The target was Cmr5 from Pseudomonadota, a protein associated with type III-B CRISPR systems. The site was a largely helical surface with adjoining loops, including an arginine-rich patch and an acidic loop with exposed backbone.

Target sequence: MRTMDQQRAEYAWEHVRGRCAKDYANLAKSMPAMVMTNGLMPTLAFLEGKGDAHHRRLLSDVLGWLIQRQILESEPDFRDAMEQLRKMSAREYQRATEETLAILKWIRHFADAVKE

Starting antibody Fv: VH: EVQLVQSGAEVKKPGASVKVSCKASGYIFTGYFIHWVRQAPGQGLEWIGGIKPGKGRTIYRRKFQGRVTMTADTSTSTVYMELSSLRSEDTAVYYCARLPWPLKGYWGQGTLVTVSS VL: DVQVTQSPSSLSASVGDRVTITCRSSQSDKERKRAYFISWYLHKPGKAPQLLIYENEFLYSGVPDRFSGSGSGTDFTLTISSLQPEDFATYYCMQYDDRRYTFGQGTKVEIK

Backbone model:
Amino acid sequence: MRTMDQQRAEYAWEHVRGRCAKDYANLAKSMPAMVMTNGLMPTLAFLEGKGDAHHRRLLSDVLGWLIQRQILESEPDFRDAMEQLRKMSAREYQRATEETLAILKWIRHFADAVKE
Amino acid sequence: EVQLVQSGAEVKKPGASVKVSCKASGYIFTGYFIHWVRQAPGQGLEWIGGIKPGKGRTIYRRKFQGRVTMTADTSTSTVYMELSSLRSEDTAVYYCARLPWPLKGYWGQGTLVTVSS
Amino acid sequence: DVQVTQSPSSLSASVGDRVTITCRSSQSDKERKRAYFISWYLHKPGKAPQLLIYENEFLYSGVPDRFSGSGSGTDFTLTISSLQPEDFATYYCMQYDDRRYTFGQGTKVEIK
Repeated sequence: MRTMDQQRAEYAWEHVRGRCAKDYANLAKSMPAMVMTNGLMPTLAFLEGKGDAHHRRLLSDVLGWLIQRQILESEPDFRDAMEQLRKMSAREYQRATEETLAILKWIRHFADAVKE
Repeated sequence: EVQLVQSGAEVKKPGASVKVSCKASGYIFTGYFIHWVRQAPGQGLEWIGGIKPGKGRTIYRRKFQGRVTMTADTSTSTVYMELSSLRSEDTAVYYCARLPWPLKGYWGQGTLVTVSS
Repeated sequence: DVQVTQSPSSLSASVGDRVTITCRSSQSDKERKRAYFISWYLHKPGKAPQLLIYENEFLYSGVPDRFSGSGSGTDFTLTISSLQPEDFATYYCMQYDDRRYTFGQGTKVEIK
């Protein structure tokens, strides 16, 4: 049985390999700090508001992981995801934040490793 | 394994309606939009609209607004597309699909709808 | 509304040829300040469309690496580096933005 962290690594690799550019990798490096400083919902709103390809890709990768973990109920529709997050209990919101930081660790590492 | 299985061919008269079904399996049904795309004889592919099952959120191409209704039945994992006030121009193969955003696309086998006077 | 135009409408080529198909959007992502995503499909009569390329440049799982995509802004390209007999088909680009989709009119590739 693979650990949860091994499952996170597999997801991150599948979404990064063959699909990573320098701008995605640079964005991914800054995301954990942004989540720690500004919180989960403001960070997701930042990614949506930028609108360019690498911000949209990273947002989709994060939301896709939260859906796979069944923390979110539906495919990454930004508005729907934000409604779900806003309605969460404090405990469930913290879990969503922790899983986001955990997947960003792997996304960041793999993106940096393969961007070249 | 993701599968989208559609209902069989239909023959309709002008002015009638048609309702095509698309049964989904192999994934979380409410997690993704299912879209409808058609191809008339000798024509290219044309997106009609989509539905996200669960809350039933729909997006229709403006051309079809008012004539198309998409619904979903979560108990059977089935999406329906109903097109009303049929014209001969609506003769086409109709596909349901999970289109590729973010990563993967899956298509049904297609349903021929023939509108003949 | 966004329009997507493919070029050429049709072409004939021999096995082994390099084939290039272009797709142009009527509106650039700079004007909207949002990136567009283009997918490329292969479509044969009587079959469902087959995804080749997604998000402008990424090869879909199981698709041979002779297919590649490139481009940004308003101009996008599908390249087949060495055409094979099974590549006879009609090719479509599809632009995605905000859950809305627009198909190009198609490019028919005929193999001699």

Residues are numbered sequentially along each chain, and binder positions are labelled heavy or light. All structures and binding effects were computed rather than measured, so they could be mistaken. Each mutant was built on and compared with the best design so far, called the template.

## Mutant 1: light 35

Changing light alanine 35 to tryptophan lowered predicted affinity, and the template was kept. In CDR-L1, the alanine had rested against target Asp52 and Ala53 while its backbone hydrogen-bonded to target Gly51 and Arg56. The tryptophan variant could not be placed reliably, but such a close backbone approach probably left little room for an indole.

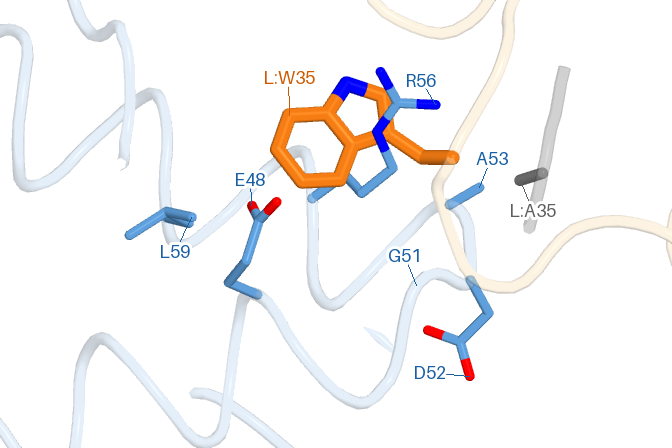
Light alanine 35 to tryptophan overlaid on the earlier pose, with the old side chain gray, the new one orange, and target residues including Gly51, Asp52, Ala53 and Arg56 blue. Dashes in these pictures mark polar contacts in a single prediction; the text goes by what most predictions agree on, which may be fewer bonds.

## Mutant 2: heavy 31 and light 35

With heavy glycine 31 to aspartate and light alanine 35 to tyrosine, the antibody was modelled as a far looser partner. Neither was kept. Heavy Gly31, in CDR-H1, had made a backbone-to-backbone hydrogen bond with target Glu75. No trustworthy pose emerged for the mutant. An acid near that glutamate and another bulky ring at light 35 were both plausible liabilities, but their effects could not be separated.

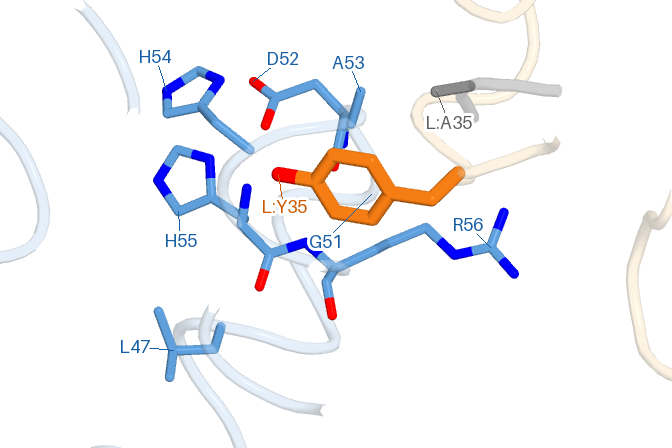
Light alanine 35 to tyrosine overlaid on the earlier pose, near target Gly51, Asp52, Ala53 and Arg56.

## Mutant 3: heavy 102 and 104

Heavy proline 102 to asparagine plus heavy lysine 104 to glutamine was predicted to stabilize the complex, giving a new template. The CDR-H3 proline had only grazed target Ser60 and Glu75. Asparagine, whose amide both donates and accepts hydrogen bonds, engaged target Tyr11, His15 and Ser60, including the serine's backbone. Neither residue at heavy 104 made lasting contact, and light Ala35 lost its packing against target Ala53. The asparagine looked like the main contributor, though it was never tested alone.

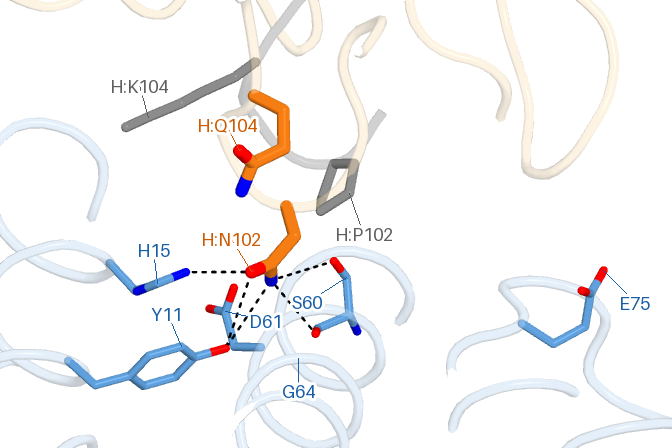
Heavy proline 102 to asparagine and lysine 104 to glutamine, with target Tyr11, His15 and Ser60.

## Mutant 4: heavy 57

Given heavy arginine 57 to lysine, the mutant was expected to fall short of the template in binding, so arginine stayed. This CDR-H2 residue had formed salt bridges with target Asp77 and Asp80, whereas lysine scarcely reached Asp80. Light-chain contacts with target Arg57 and Asp77 were lost too. Since the charge was unchanged, the reach and branched shape of the guanidinium group probably mattered.

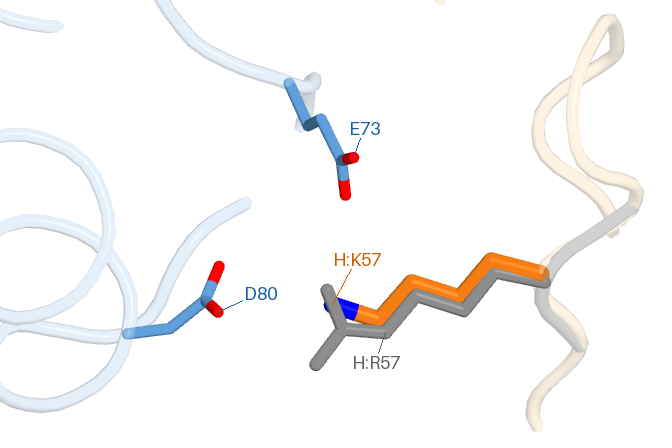
Heavy arginine 57 to lysine near target Glu73 and Asp80, with the old binder overlaid on the new pose.

## Mutant 5: light 96

Light tyrosine 96 to aspartate improved predicted affinity and was carried forward. Neither side chain at this CDR-L3 position held a steady contact with the target, so the effect seemed indirect. Light Arg99 switched its salt bridge from target Asp77 to Glu75, and heavy Asn102 gained packing against target His15, while heavy Lys55 lost a salt bridge to target Glu73. These exchanges did not clearly explain the gain.

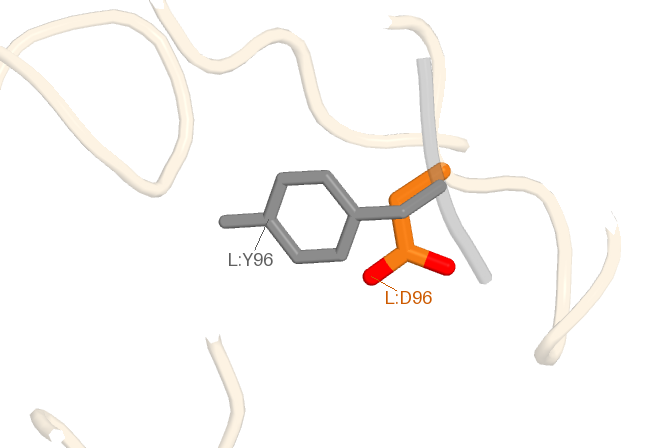
Light tyrosine 96 to aspartate, with no target residue near enough to draw.

## Mutant 6: heavy 103

With heavy leucine 103 to isoleucine, the antibody was modelled as an essentially unchanged partner, and leucine stayed. Both isomers lay against target Glu14, His15 and Arg19, although neighbouring heavy Asn102 lost its packing with His15. This patch apparently accepted either branching pattern in an aliphatic side chain of this size.

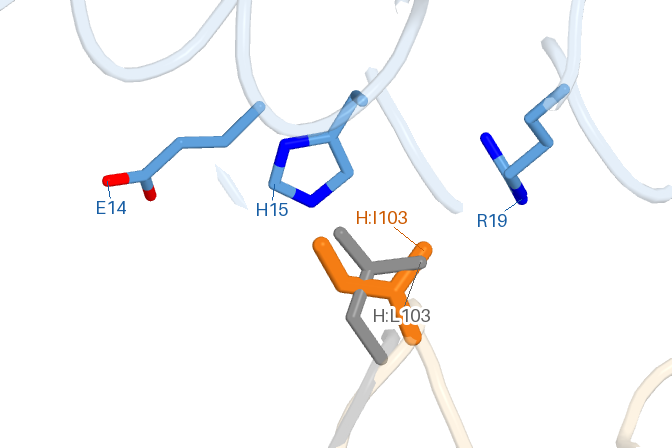
Heavy leucine 103 to isoleucine beside target Glu14, His15 and Arg19.

## Mutant 7: heavy 33

Heavy phenylalanine 33 to tyrosine left the computed stability of the complex about the same and was not adopted. The CDR-H1 phenylalanine had packed against target Glu75 and hydrogen-bonded to it through the backbone. Tyrosine hydrogen-bonded to target Asp77 instead, which looked like an even trade along the acidic loop.

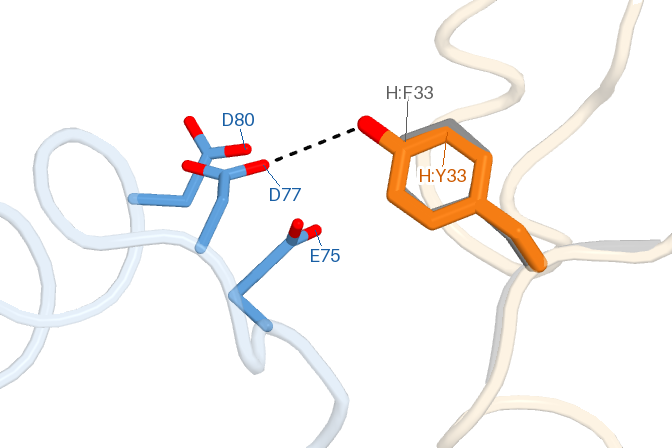
Heavy phenylalanine 33 to tyrosine beside target Glu75, Asp77 and Asp80.

## Mutant 8: light 54 and 58

Given light tyrosine 54 to glutamine and light phenylalanine 58 to aspartate, binding was expected to fall far below that of the template, which was kept. Framework position 54 gave up only a glancing contact with target Arg19. At 58, in CDR-L2, packing against target Arg19 and Arg57 gave way to salt bridges with them.

Charge pairing sounds attractive, but exposed salt bridges pay a desolvation cost and may have been a poor replacement for a ring lying against arginines. Heavy Phe33 and Leu103 also lost packing against target Glu75 and Arg19, respectively. Neither substitution could be blamed alone.

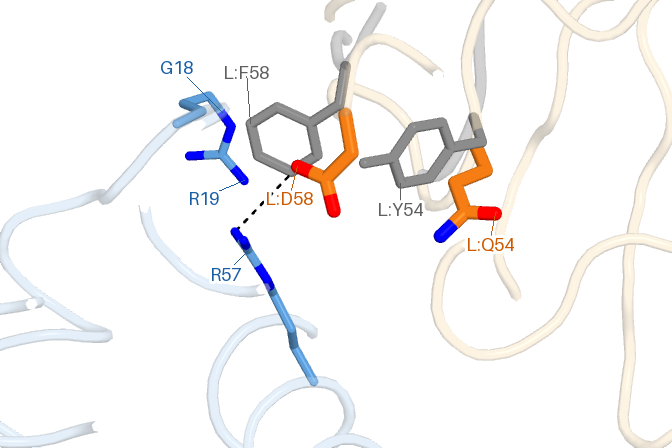
Light phenylalanine 58 to aspartate and tyrosine 54 to glutamine, near target Gly18, Arg19 and Arg57.

## Mutant 9: heavy 104 and light 36

Heavy glutamine 104 to lysine with light tyrosine 36 to isoleucine raised predicted affinity, and both entered the template. The restored lysine formed a salt bridge with target Glu14, while light 36 only brushed target Arg56 before and after. Light Ala35 regained its packing with target Ala53, and heavy Trp101 lost its packing with target Ser60. The salt bridge may have helped, but the same lysine had made no steady contact in the starting design, and the isoleucine could have contributed indirectly.

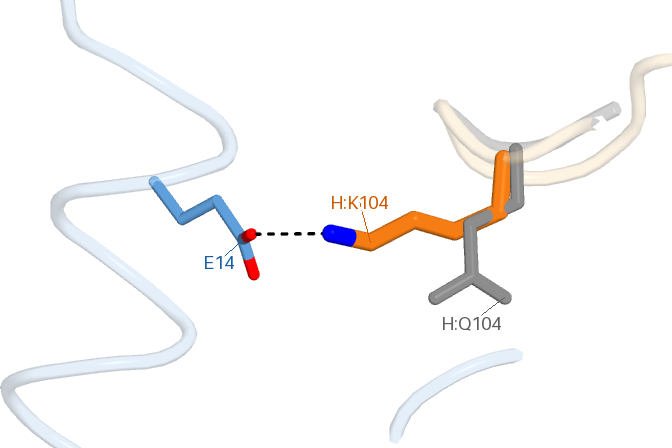
Heavy glutamine 104 to lysine beside target Glu14.

## Mutant 10: light 37 and 54

With light phenylalanine 37 to arginine and light tyrosine 54 to tryptophan, the antibody was modelled as a much looser partner, and both were dropped. The phenylalanine had covered target Ala53, Arg56 and Arg57. Arginine kept only the Arg56 packing and brought like charges together. Tryptophan reached target His15 and Arg57, but the pose shifted and heavy-chain packing against target Gly64, Ile67 and Glu75 was lost. Repulsion, added bulk or both could have been responsible.

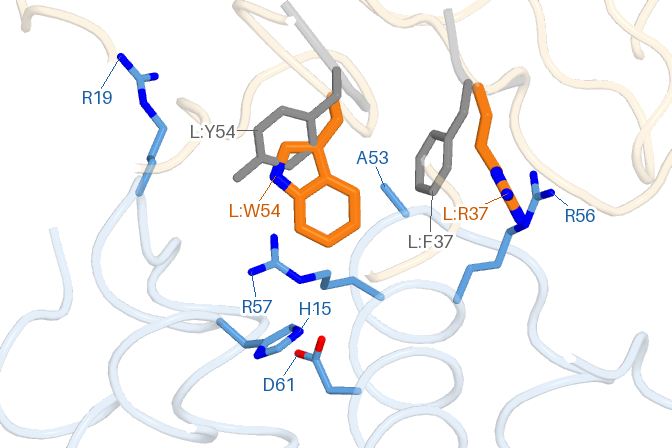
Light phenylalanine 37 to arginine and tyrosine 54 to tryptophan, near target His15, Ala53, Arg56 and Arg57.

## Mutant 11: heavy 31 and 102

Heavy glycine 31 to tyrosine plus heavy asparagine 102 to tyrosine was predicted to destabilize the complex greatly, so the template stood. Heavy Tyr31 lay against target Ile67 and Gln70 but lacked glycine's backbone bond to Glu75. Heavy Tyr102 still touched target His15, without the hydrogen bonds to Tyr11, His15 and Ser60. Aromatic bulk seemed a poor substitute for well-placed hydrogen bonds, though each position's share of the loss was unknown.

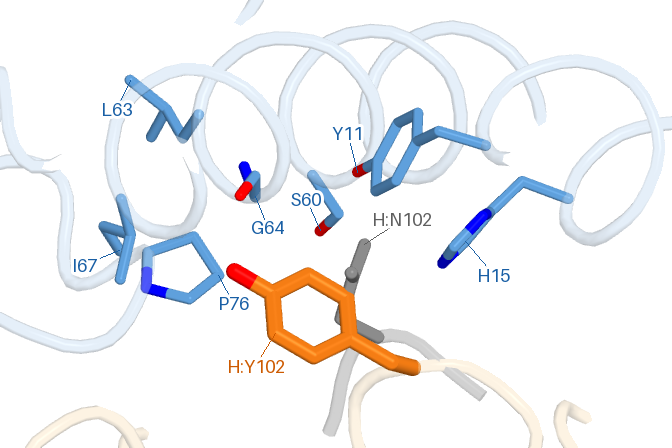
Heavy asparagine 102 to tyrosine, with target residues including Tyr11, His15 and Ser60.

## Mutant 12: heavy 55

Given heavy lysine 55 to arginine, the mutant was expected to bind about as well as the template, and lysine stayed. Either side chain made only marginal contact with target Glu73, which suggested that the choice of cation mattered little at this CDR-H2 position.

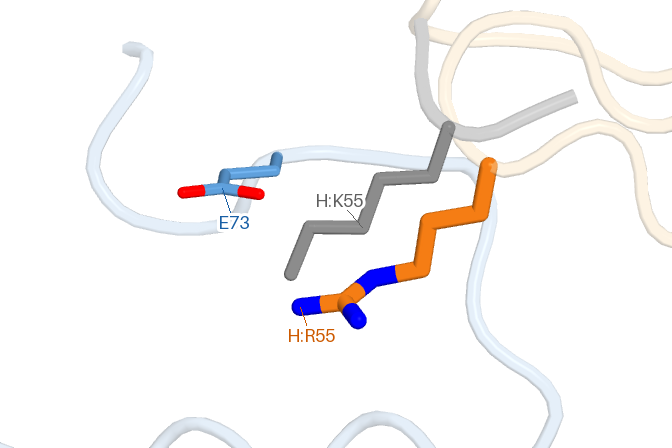
Heavy lysine 55 to arginine near target Glu73.

## Mutant 13: light 32

Light arginine 32 to lysine roughly retained predicted affinity and was not carried forward. The CDR-L1 arginine had sat near the like charge of target Arg56, whereas lysine had no persistent contact. Any repulsion it relieved was presumably small.

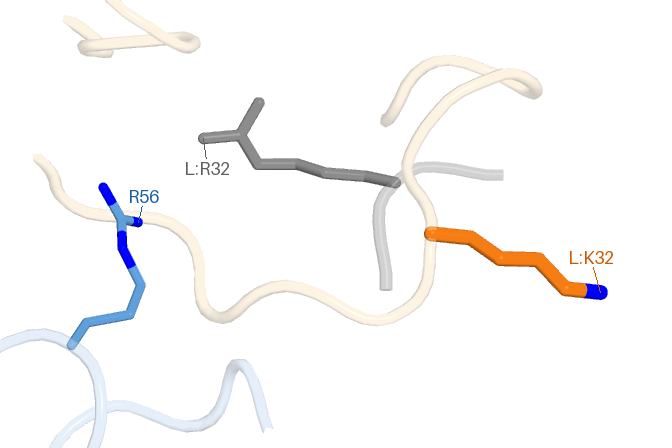
Light arginine 32 to lysine near target Arg56.

## Mutant 14: heavy 52

With heavy lysine 52 to glycine, the antibody was modelled as a tighter partner and became the template. The CDR-H2 lysine had hydrogen-bonded to and packed against target Ser74, and formed a salt bridge with Asp80. Glycine hardly touched Ser74, but heavy Thr30 and Gly31 gained backbone-to-backbone hydrogen bonds with that serine, and heavy Phe33 packed against it. Removing the long side chain probably let CDR-H1 settle closer to the target loop. Even a residue with good contacts of its own can obstruct its neighbours.

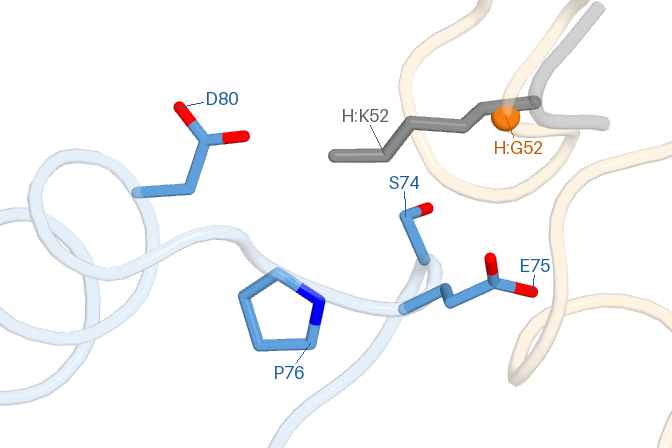
Heavy lysine 52 to glycine beside target Ser74, Glu75, Pro76 and Asp80.

## Mutant 15: light 34 and 58

Light arginine 34 to lysine plus light phenylalanine 58 to tyrosine left the complex's predicted stability essentially unchanged, and the template was kept. Lysine preserved the salt bridge to target Glu48 and the packing against Arg56, without the close approach of like charges. Tyrosine covered target Arg19 and Arg57 as phenylalanine had. Retaining a cation and a ring appeared sufficient.

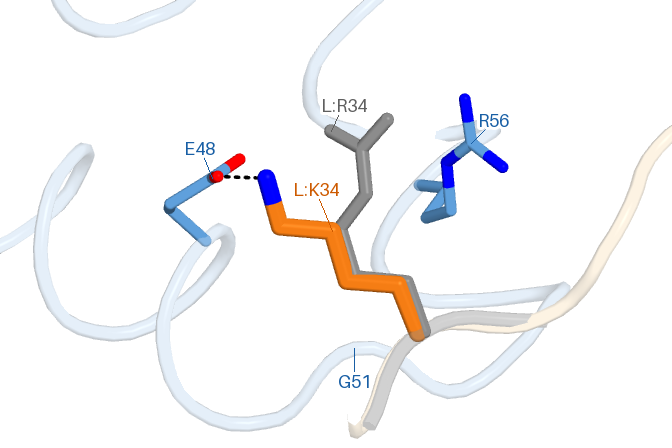
Light arginine 34 to lysine near target Glu48, Gly51 and Arg56.

## The resulting design

Mutant 14 was the best overall, with a confidently modelled interface and far better predicted binding than the start. It carried heavy lysine 52 to glycine, heavy proline 102 to asparagine, light tyrosine 36 to isoleucine and light tyrosine 96 to aspartate. Heavy 104 had returned to lysine.

Final sequence: VH: EVQLVQSGAEVKKPGASVKVSCKASGYIFTGYFIHWVRQAPGQGLEWIGGIGPGKGRTIYRRKFQGRVTMTADTSTSTVYMELSSLRSEDTAVYYCARLPWNLKGYWGQGTLVTVSS VL: DVQVTQSPSSLSASVGDRVTITCRSSQSDKERKRAIFISWYLHKPGKAPQLLIYENEFLYSGVPDRFSGSGSGTDFTLTISSLQPEDFATYYCMQDDDRRYTFGQGTKVEIK

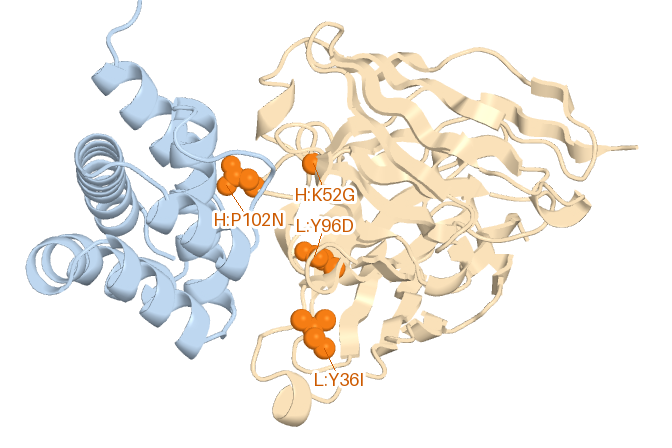
The whole final complex, with the target pale blue, the binder pale orange and side chains that differ from the start shown as orange spheres.

## What the predictions favored

Along the target's acidic loop, the predictions favored a close backbone approach by heavy 30 to 33, with glycine at heavy 31 and 52 and either phenylalanine or tyrosine at heavy 33. Arginine at heavy 57 served target Asp77 and Asp80 better than lysine. Against the helices, heavy Trp101 covered target Leu63, Gly64 and Ile67, a compact amide at heavy 102 supplied hydrogen bonds, and heavy 103 took leucine or isoleucine.

Around the target's arginines, the favored designs had aromatic rings at light 37 and 58, glutamates at light 55 and 57, a small residue at light 35, and a cation at light 34 for target Glu48. Aspartate was preferred to tyrosine at light 96, despite making no steady contact.

The predictions argued against bulk at light 35 and lysine at heavy 57. Less certainly, because the substitutions came in pairs, they also disfavored charged replacements for the light 37 and 58 rings, and large aromatics at heavy 31 and 102.